How does an antibody grip a surface where flexible positive charges surround a small hydrophobic patch? This site on an ABC transporter ATPase from Bacteroidota poses that problem, since covering the patch can also pull charged groups out of water.

The target sequence: MFPTLTGNGRIWIYVANRPLTETESLTIQERLSVFCENWAAHGNQLTAEFVIFHNQLLVLGVDEEVEAASGCSIDQTSAIFRQIDKEMNLDLFNRMNLAFLDEDKVRLVQLPEITQAFRVGIIHPQSTFLDNTIGVLSDLRIRWQVPFEKSWAFKRVKSLESS

The starting antibody Fv: VH: EVQLQESGAELMKPGASVKISCKATGYTLTDDDIEWIKQRPGHSLEWIGEIYPDIGLGYYNEKVKGKVTFTADASSNTAYMQLSSLTSEDSAVYYCARDDDDSDYWGQGTTLTVSS VL: DIELTQSPATLSVTPGDSVSLSCRASQSVDNFLHWYQQKSHESPRLLIKYAKKSVSGIPSRFSGSGSGTDFTLSINSVETEDFGVYFCQQDFKLPYTFGGGTKLDIK

The predicted pose of the binder on its target:
Amino acid sequence: MFPTLTGNGRIWIYVANRPLTETESLTIQERLSVFCENWAAHGNQLTAEFVIFHNQLLVLGVDEEVEAASGCSIDQTSAIFRQIDKEMNLDLFNRMNLAFLDEDKVRLVQLPEITQAFRVGIIHPQSTFLDNTIGVLSDLRIRWQVPFEKSWAFKRVKSLESS
Amino acid sequence: EVQLQESGAELMKPGASVKISCKATGYTLTDDDIEWIKQRPGHSLEWIGEIYPDIGLGYYNEKVKGKVTFTADASSNTAYMQLSSLTSEDSAVYYCARDDDDSDYWGQGTTLTVSS
Amino acid sequence: DIELTQSPATLSVTPGDSVSLSCRASQSVDNFLHWYQQKSHESPRLLIKYAKKSVSGIPSRFSGSGSGTDFTLSINSVETEDFGVYFCQQDFKLPYTFGGGTKLDIK
Repeated sequence: MFPTLTGNGRIWIYVANRPLTETESLTIQERLSVFCENWAAHGNQLTAEFVIFHNQLLVLGVDEEVEAASGCSIDQTSAIFRQIDKEMNLDLFNRMNLAFLDEDKVRLVQLPEITQAFRVGIIHPQSTFLDNTIGVLSDLRIRWQVPFEKSWAFKRVKSLESS
Repeated sequence: EVQLQESGAELMKPGASVKISCKATGYTLTDDDIEWIKQRPGHSLEWIGEIYPDIGLGYYNEKVKGKVTFTADASSNTAYMQLSSLTSEDSAVYYCARDDDDSDYWGQGTTLTVSS
Repeated sequence: DIELTQSPATLSVTPGDSVSLSCRASQSVDNFLHWYQQKSHESPRLLIKYAKKSVSGIPSRFSGSGSGTDFTLSINSVETEDFGVYFCQQDFKLPYTFGGGTKLDIK
């Protein structure tokens, strides 16, 4: 992922509350491609890429080896994603939406409902958890997808007797 | 032994803001989530939401969106709930509670009275 | 929101009677239904967790049954310390909700 970026590249991961429509996906990809082409800090072009993963995860990366993103340039990332969120109702800024990968489809569980999802069998210890708190490309390449039992989220499951 | 100690009763005027504290003893606050519950006199209990103190995230009942903010301070082992723009509808007892694997622990309750 | 309907609203009994309190959910909550007791001017006290599971320190005369949408709290041989208000609570689906309560009065 992001073949033009170094491992120290900064990334942002946003999880849509539902799969994107074909039109939404094309629109978002076009807008973010234009954004990446014009994204600059301190008068210098940033090296950035954008990808949609499993039609539901919006991932933006920037290479900071040549030019580091500024506070103003980082604010621009929030602005474009907030505009998309407002237009399409994707709930992109809800960090309580936890993402699991189930045969190439994204399954969302809200953090407060994690025990319930576990107990009824929607997720299990070996379920693939997508750790969307990752902010560096090298971490994304190594530990984005982890077994649920080894994730920070597994600690939230109440351990009363399972069936 | 696990205990949750809430701050004392509050008498407030409409439009003010108030911050209710919930101090945990007998365990580390960041090890578990804290729930907040409202009870008006003679009424049932209303779930306000919960905070995850280790990651600083709160989930709020839609009914209190924009009214309530949860925070936590790991150094003092204390969770907080702030209510803004107080009205008489906010007059109630407010409980903090810890959702444990085998049991619940409840604070003693904080009585908030909002009157002119 | 999942509505929990408790009946009866008030129940008057003589000590030694056995009673059953009903909680009905507007949709399935699996076994994520819990029972609390609240005495006057006290915090709620957990009695039964996950519909049927006993809580440490709670007298054995309290028991729970049911799953899905229909739940019952049973009190065998009511004692004078049992009067108060009883609430059911679900935490299966957000937002979590409580029932309206059943007041247990001594006749």

Heavy and light chain residues carry the prefixes H: and L:, target residues carry none, and numbering is sequential along each chain. However plausible they seem, all structures and binding effects here are predictions, not measurements.

## L:K93Y

Is predicted binding lower or higher after L:K93Y? Lower, so the starting design remains the parent sequence. Lysine and tyrosine both only graze E113 from this CDR-L3 position. A favorable charge near the glutamate may be lost, but the contacts do not explain the drop.

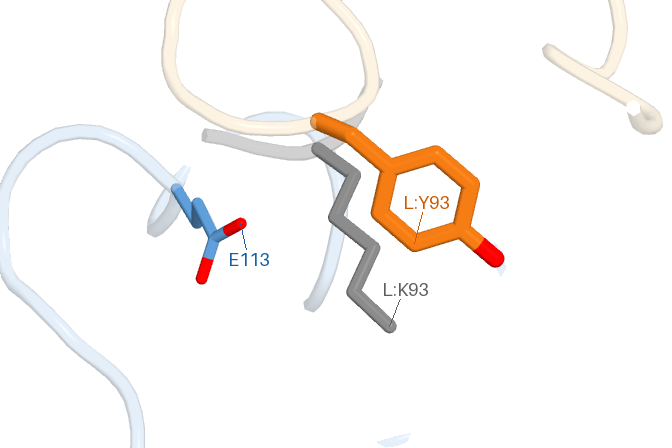
L:K93Y beside E113, with the old side chain gray, the new one orange and target residues blue. Throughout, dashed lines are the polar contacts of just the one model drawn; the discussion ignores those that don't recur across predictions.

## H:D32G/H:I55Y/L:Y96A

Does the H:D32G/H:I55Y/L:Y96A variant outperform the parent sequence? No, it is predicted to bind far worse. Glycine in CDR-H1 gives up a salt bridge to K158, and alanine in CDR-L3 loses hydrogen bonds to Q116 and the P112 backbone. H:Y55 rests against W152, as isoleucine does. The combined polar losses may be responsible, though no substitution can be singled out.

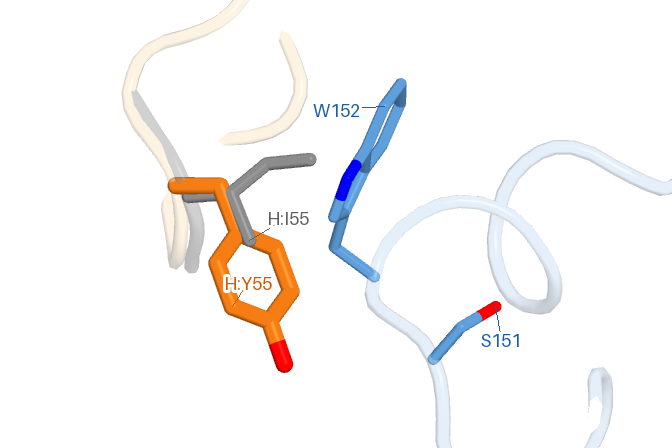
H:I55Y near S151 and W152, with the old binder laid onto the new pose.

## H:Y52F/L:K53Q/L:Y96K

How would you rate H:Y52F/L:K53Q/L:Y96K: helps, hurts, or neutral? It hurts predicted binding. H:F52 keeps tyrosine's contacts with M96, L111 and R156 and adds P112. However, neither new light chain residue holds the target steadily, and L:F92 leaves Q116, so the cost may lie on that side.

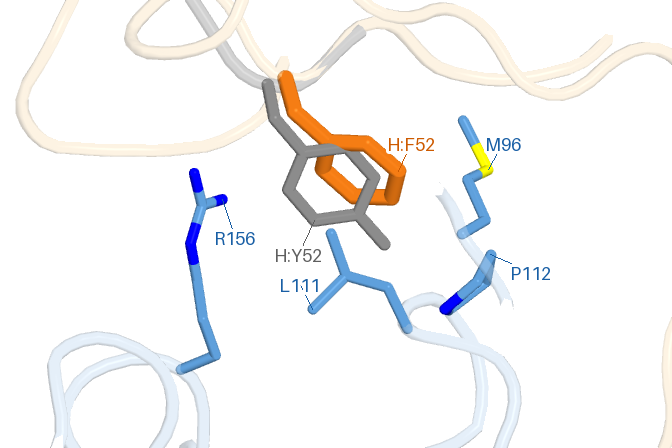
H:Y52F among M96, L111, P112 and R156.

## H:I55L/L:Y50N/L:Y96H

What happens if we go with H:I55L/L:Y50N/L:Y96H? Computed binding is roughly unchanged, and the parent sequence stays. H:L55 touches R156 instead of W152, while L:N50 trades packing against R119 and L160 for a hydrogen bond to R119. L:H96 loses both of tyrosine's hydrogen bonds, which suggests they are dispensable or can be compensated for.

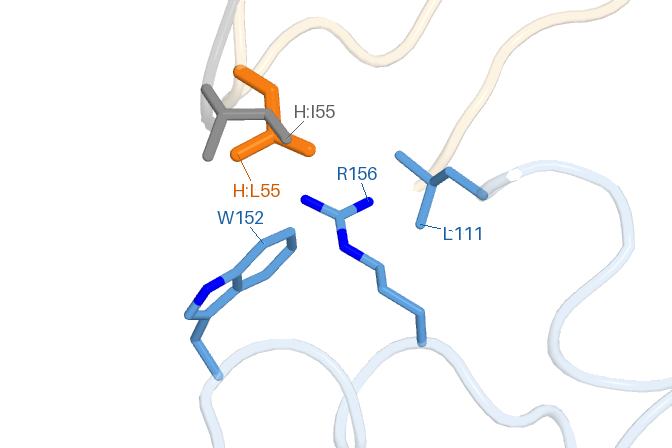
H:I55L with L111, W152 and R156.

## H:Y59S/H:D101W/L:D30A

Would you expect H:Y59S/H:D101W/L:D30A to loosen the binder's hold? Yes, the modelled hold loosens. Tryptophan in CDR-H3 abandons aspartate's hydrogen bonds to S159 and lies against E161. Serine keeps P112 but loses M96, and alanine loses a faint contact with V120. The pose shifts and K158 changes acidic partners, so several causes are possible.

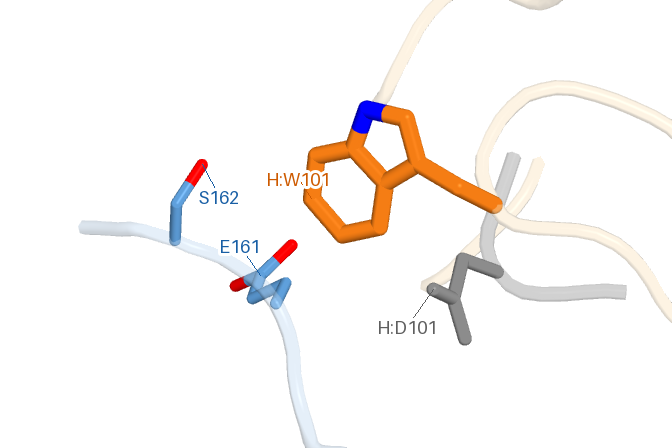
H:D101W near E161 and S162, with the old binder overlaid on the new pose.

## L:L94K

True or false: L:L94K changes predicted binding very little? True, and it is not kept. Leucine in CDR-L3 contacts Q110, P112 and E113, whereas lysine retains only P112. The pose shifts, and new salt bridges to R156 and R119 may offset those lost at K158.

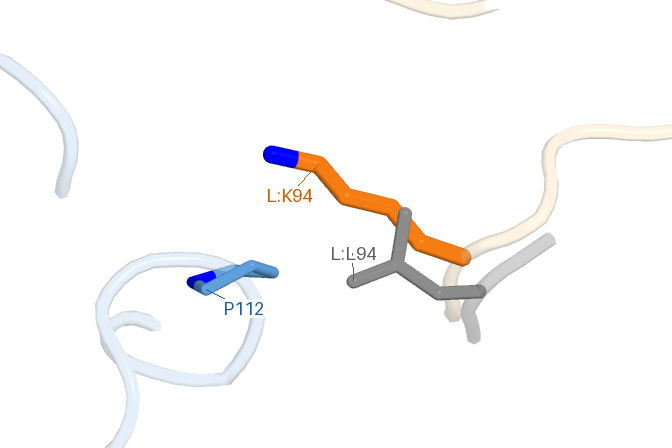
L:L94K beside P112, with the old binder overlaid on the new pose.

## L:N31K

Is binding lower or higher after L:N31K? Neither; the prediction is essentially the same, so the parent sequence stands. Asparagine in CDR-L1 has no stable partner, while lysine forms a salt bridge with E161. But the pose moves, separating H:D32 from K158 and H:D101 from the S159 backbone, which may cancel the gain.

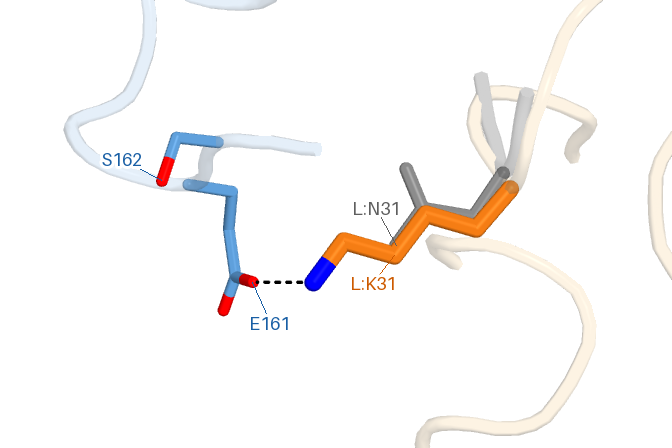
L:N31K near E161 and S162, with the old binder overlaid on the new pose.

## L:F32Y/L:F92N/L:L94K

Does L:F32Y/L:F92N/L:L94K outperform the parent sequence? Yes, predicted binding improves, and all three substitutions are carried forward. L:Y32 keeps R119 but releases Q116, L:N92 only brushes those two, and L:K94 hydrogen bonds to the P112 backbone. In the shifted pose, H:D33 pairs with R156 instead of K158, and the backbones of H:T30 and H:I55 bond to K155 and R95, respectively. Since L:L94K alone is neutral, the benefit seems to require at least one of its companions.

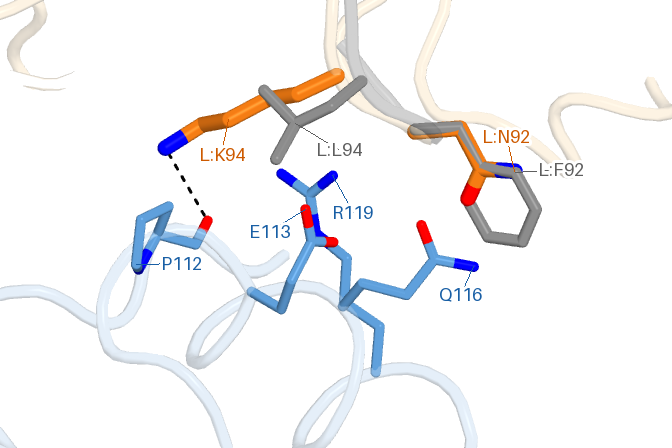
L:L94K/L:F92N with P112, E113, Q116 and R119, the old binder overlaid on the new pose.

## H:L57V

Does H:L57V help, hurt, or make no difference? It hurts computed binding. Leucine in CDR-H2 spans R95 and M96, while valine touches only M96. With one carbon fewer, it probably lacks the reach.

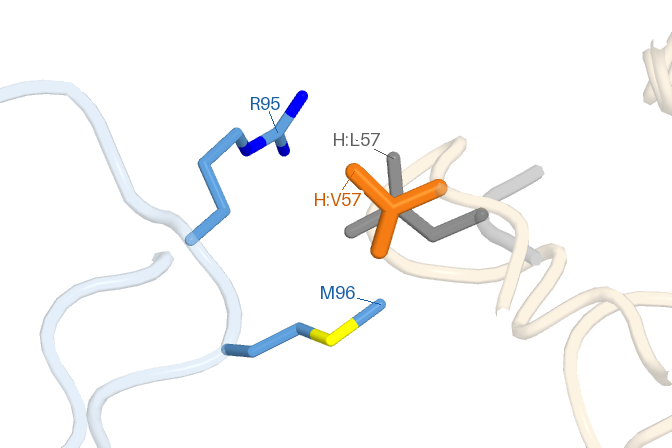
H:L57V beside R95 and M96.

## H:D31R/L:Y50D/L:D91W

What happens with H:D31R/L:Y50D/L:D91W? Predicted binding gets much weaker. L:W91 lies against R119 and K158 but forfeits aspartate's salt bridge and backbone hydrogen bond to R119. L:D50 loses tyrosine's packing with S159 and L160, and H:R31 loses a glancing contact with K155. Breaking a charge pair while removing aromatic packing is plausibly costly, though the effects are not separated here.

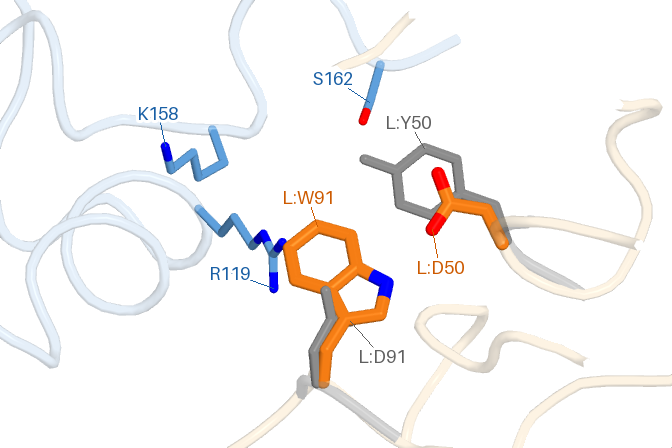
L:Y50D/L:D91W with R119, K158 and S162, the old binder overlaid on the new pose.

## H:D99L

Would you expect H:D99L to loosen the hold? No, it is predicted to tighten it, and leucine joins the parent sequence. Both residues merely skim K158, but their CDR-H3 neighbors gain contacts. H:D100 forms a salt bridge with K158, and H:D101 settles against that lysine and bonds to the S159 backbone. Leucine may act indirectly, positioning the loop or easing repulsion within a run of aspartates.

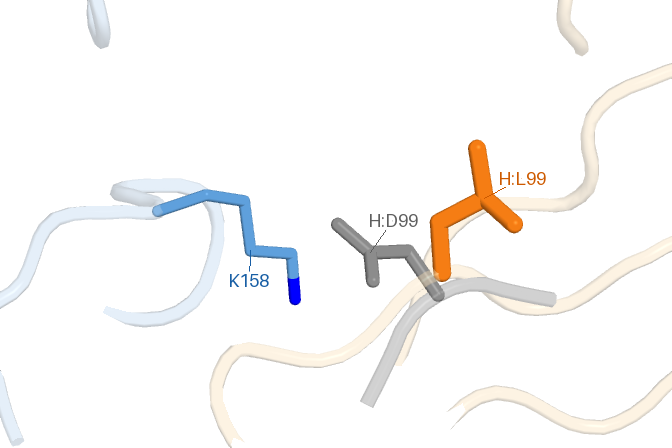
H:D99L near K158.

## H:Y52M

True or false: H:Y52M makes little difference? False; modelled binding deteriorates. Tyrosine in CDR-H2 covers M96, L111 and P112, whereas methionine meets L111 and R156. The pose shifts, and H:D32 and H:D100 both lose their salt bridges to K158. A broad, rigid ring seems to seat this patch better than a flexible chain.

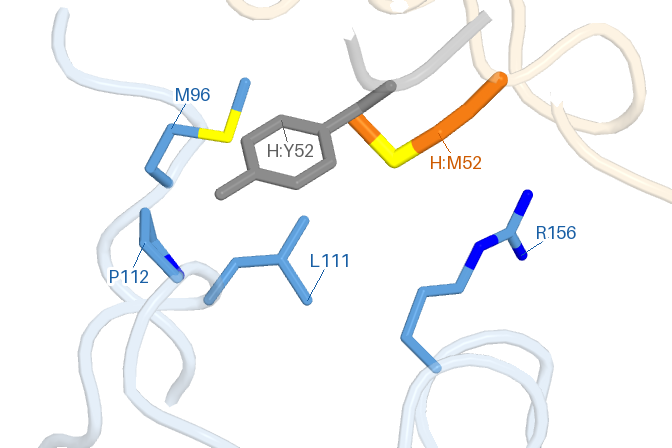
H:Y52M among M96, L111, P112 and R156.

## H:L99G

Is predicted binding lower or higher after H:L99G? Lower, so leucine stays. Glycine gains a backbone hydrogen bond to K158, yet H:D100 loses its salt bridge there and L:Y50 its bond to the S159 backbone. This fits the idea that leucine organizes its neighbors, while glycine leaves the loop too free.

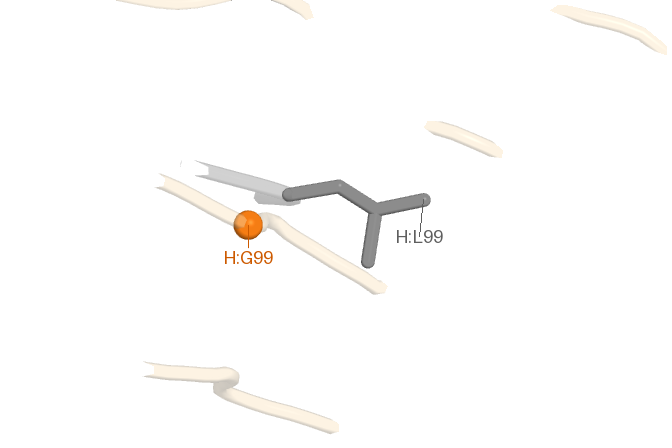
H:L99G, with no target residue near enough to be drawn.

## H:L57F/L:Y50L/L:K53R

Does the H:L57F/L:Y50L/L:K53R variant outperform the parent sequence? No, it is computed to underperform. H:F57 adds contact with W152, and L:R53 exchanges packing against L160 for a salt bridge to E161. However, L:L50 surrenders tyrosine's hold on S159 and L160, and H:D100 and H:D101 lose contacts with K158. The losses along this target loop apparently outweigh the gains.

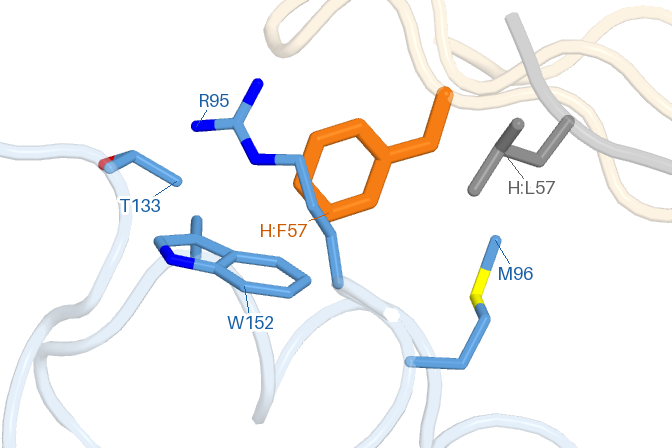
H:L57F with R95, M96, T133 and W152.

## H:D31E

Is H:D31E helpful, harmful, or neutral? Neutral in the prediction, so aspartate stays. Either acid in CDR-H1 makes only marginal contact with K155, and the extra methylene finds no new partner.

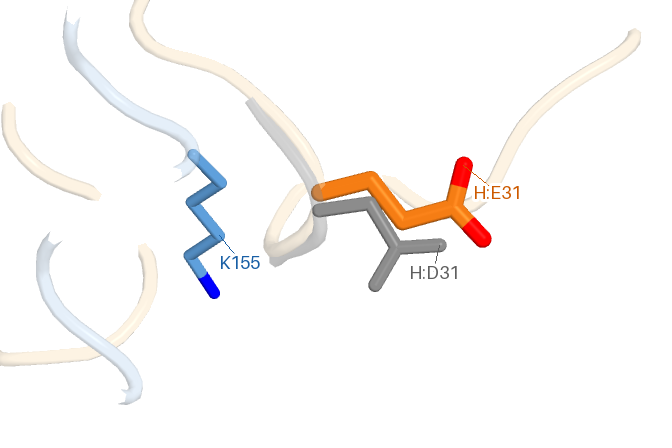
H:D31E near K155.

## H:I55L

What happens if we go with H:I55L alone? Predicted binding improves, and the substitution is kept. Leucine preserves the backbone hydrogen bond to R95 and adds packing against W152, probably because branching farther from the backbone suits this pose. Its earlier, neutral appearance involves two other substitutions and a different parent sequence, either of which could mask a benefit.

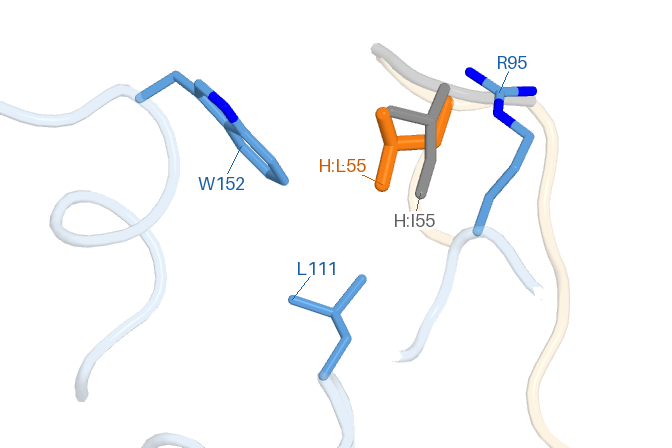
H:I55L with R95, L111 and W152.

## What does this target want?

The best design carries H:I55L/H:D99L/L:F32Y/L:F92N/L:L94K and is predicted to bind far better than the start, with a confidently modelled interface.

Its sequence: VH: EVQLQESGAELMKPGASVKISCKATGYTLTDDDIEWIKQRPGHSLEWIGEIYPDLGLGYYNEKVKGKVTFTADASSNTAYMQLSSLTSEDSAVYYCARLDDDSDYWGQGTTLTVSS VL: DIELTQSPATLSVTPGDSVSLSCRASQSVDNYLHWYQQKSHESPRLLIKYAKKSVSGIPSRFSGSGSGTDFTLSINSVETEDFGVYFCQQDNKKPYTFGGGTKLDIK

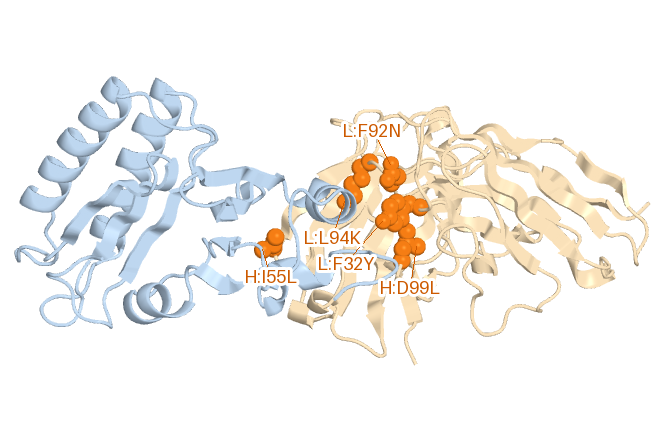
The whole final complex, with the target pale blue, the binder pale orange and side chains that differ from the start as orange spheres.

The predictions favor acids placed to meet the target's positive charges: H:D32 and H:D100 at K158, H:D33 at R156, H:D54 at K155 and R156, and L:D91 at R119. Placement seems to matter more than total charge, since H:L99 beats both aspartate and glycine.

On the hydrophobic patch, they favor an aromatic H:Y52 over M96, L111 and P112, with H:L55 against W152 and H:L57 spanning R95 and M96. H:Y59 adds a ring at P112, while H:D101 and L:Y50 hold the loop around S159. L:Y32, L:N92 and L:K94 are supported as a set.

They argue against shortening H:L57 or replacing the H:Y52 ring with a flexible chain. Less certainly, because the evidence comes from combined substitutions, they disfavor bulky replacements for H:D101 or L:D91 and changes that leave L:Y50's position without a firm partner. A new contact is best weighed against those it displaces.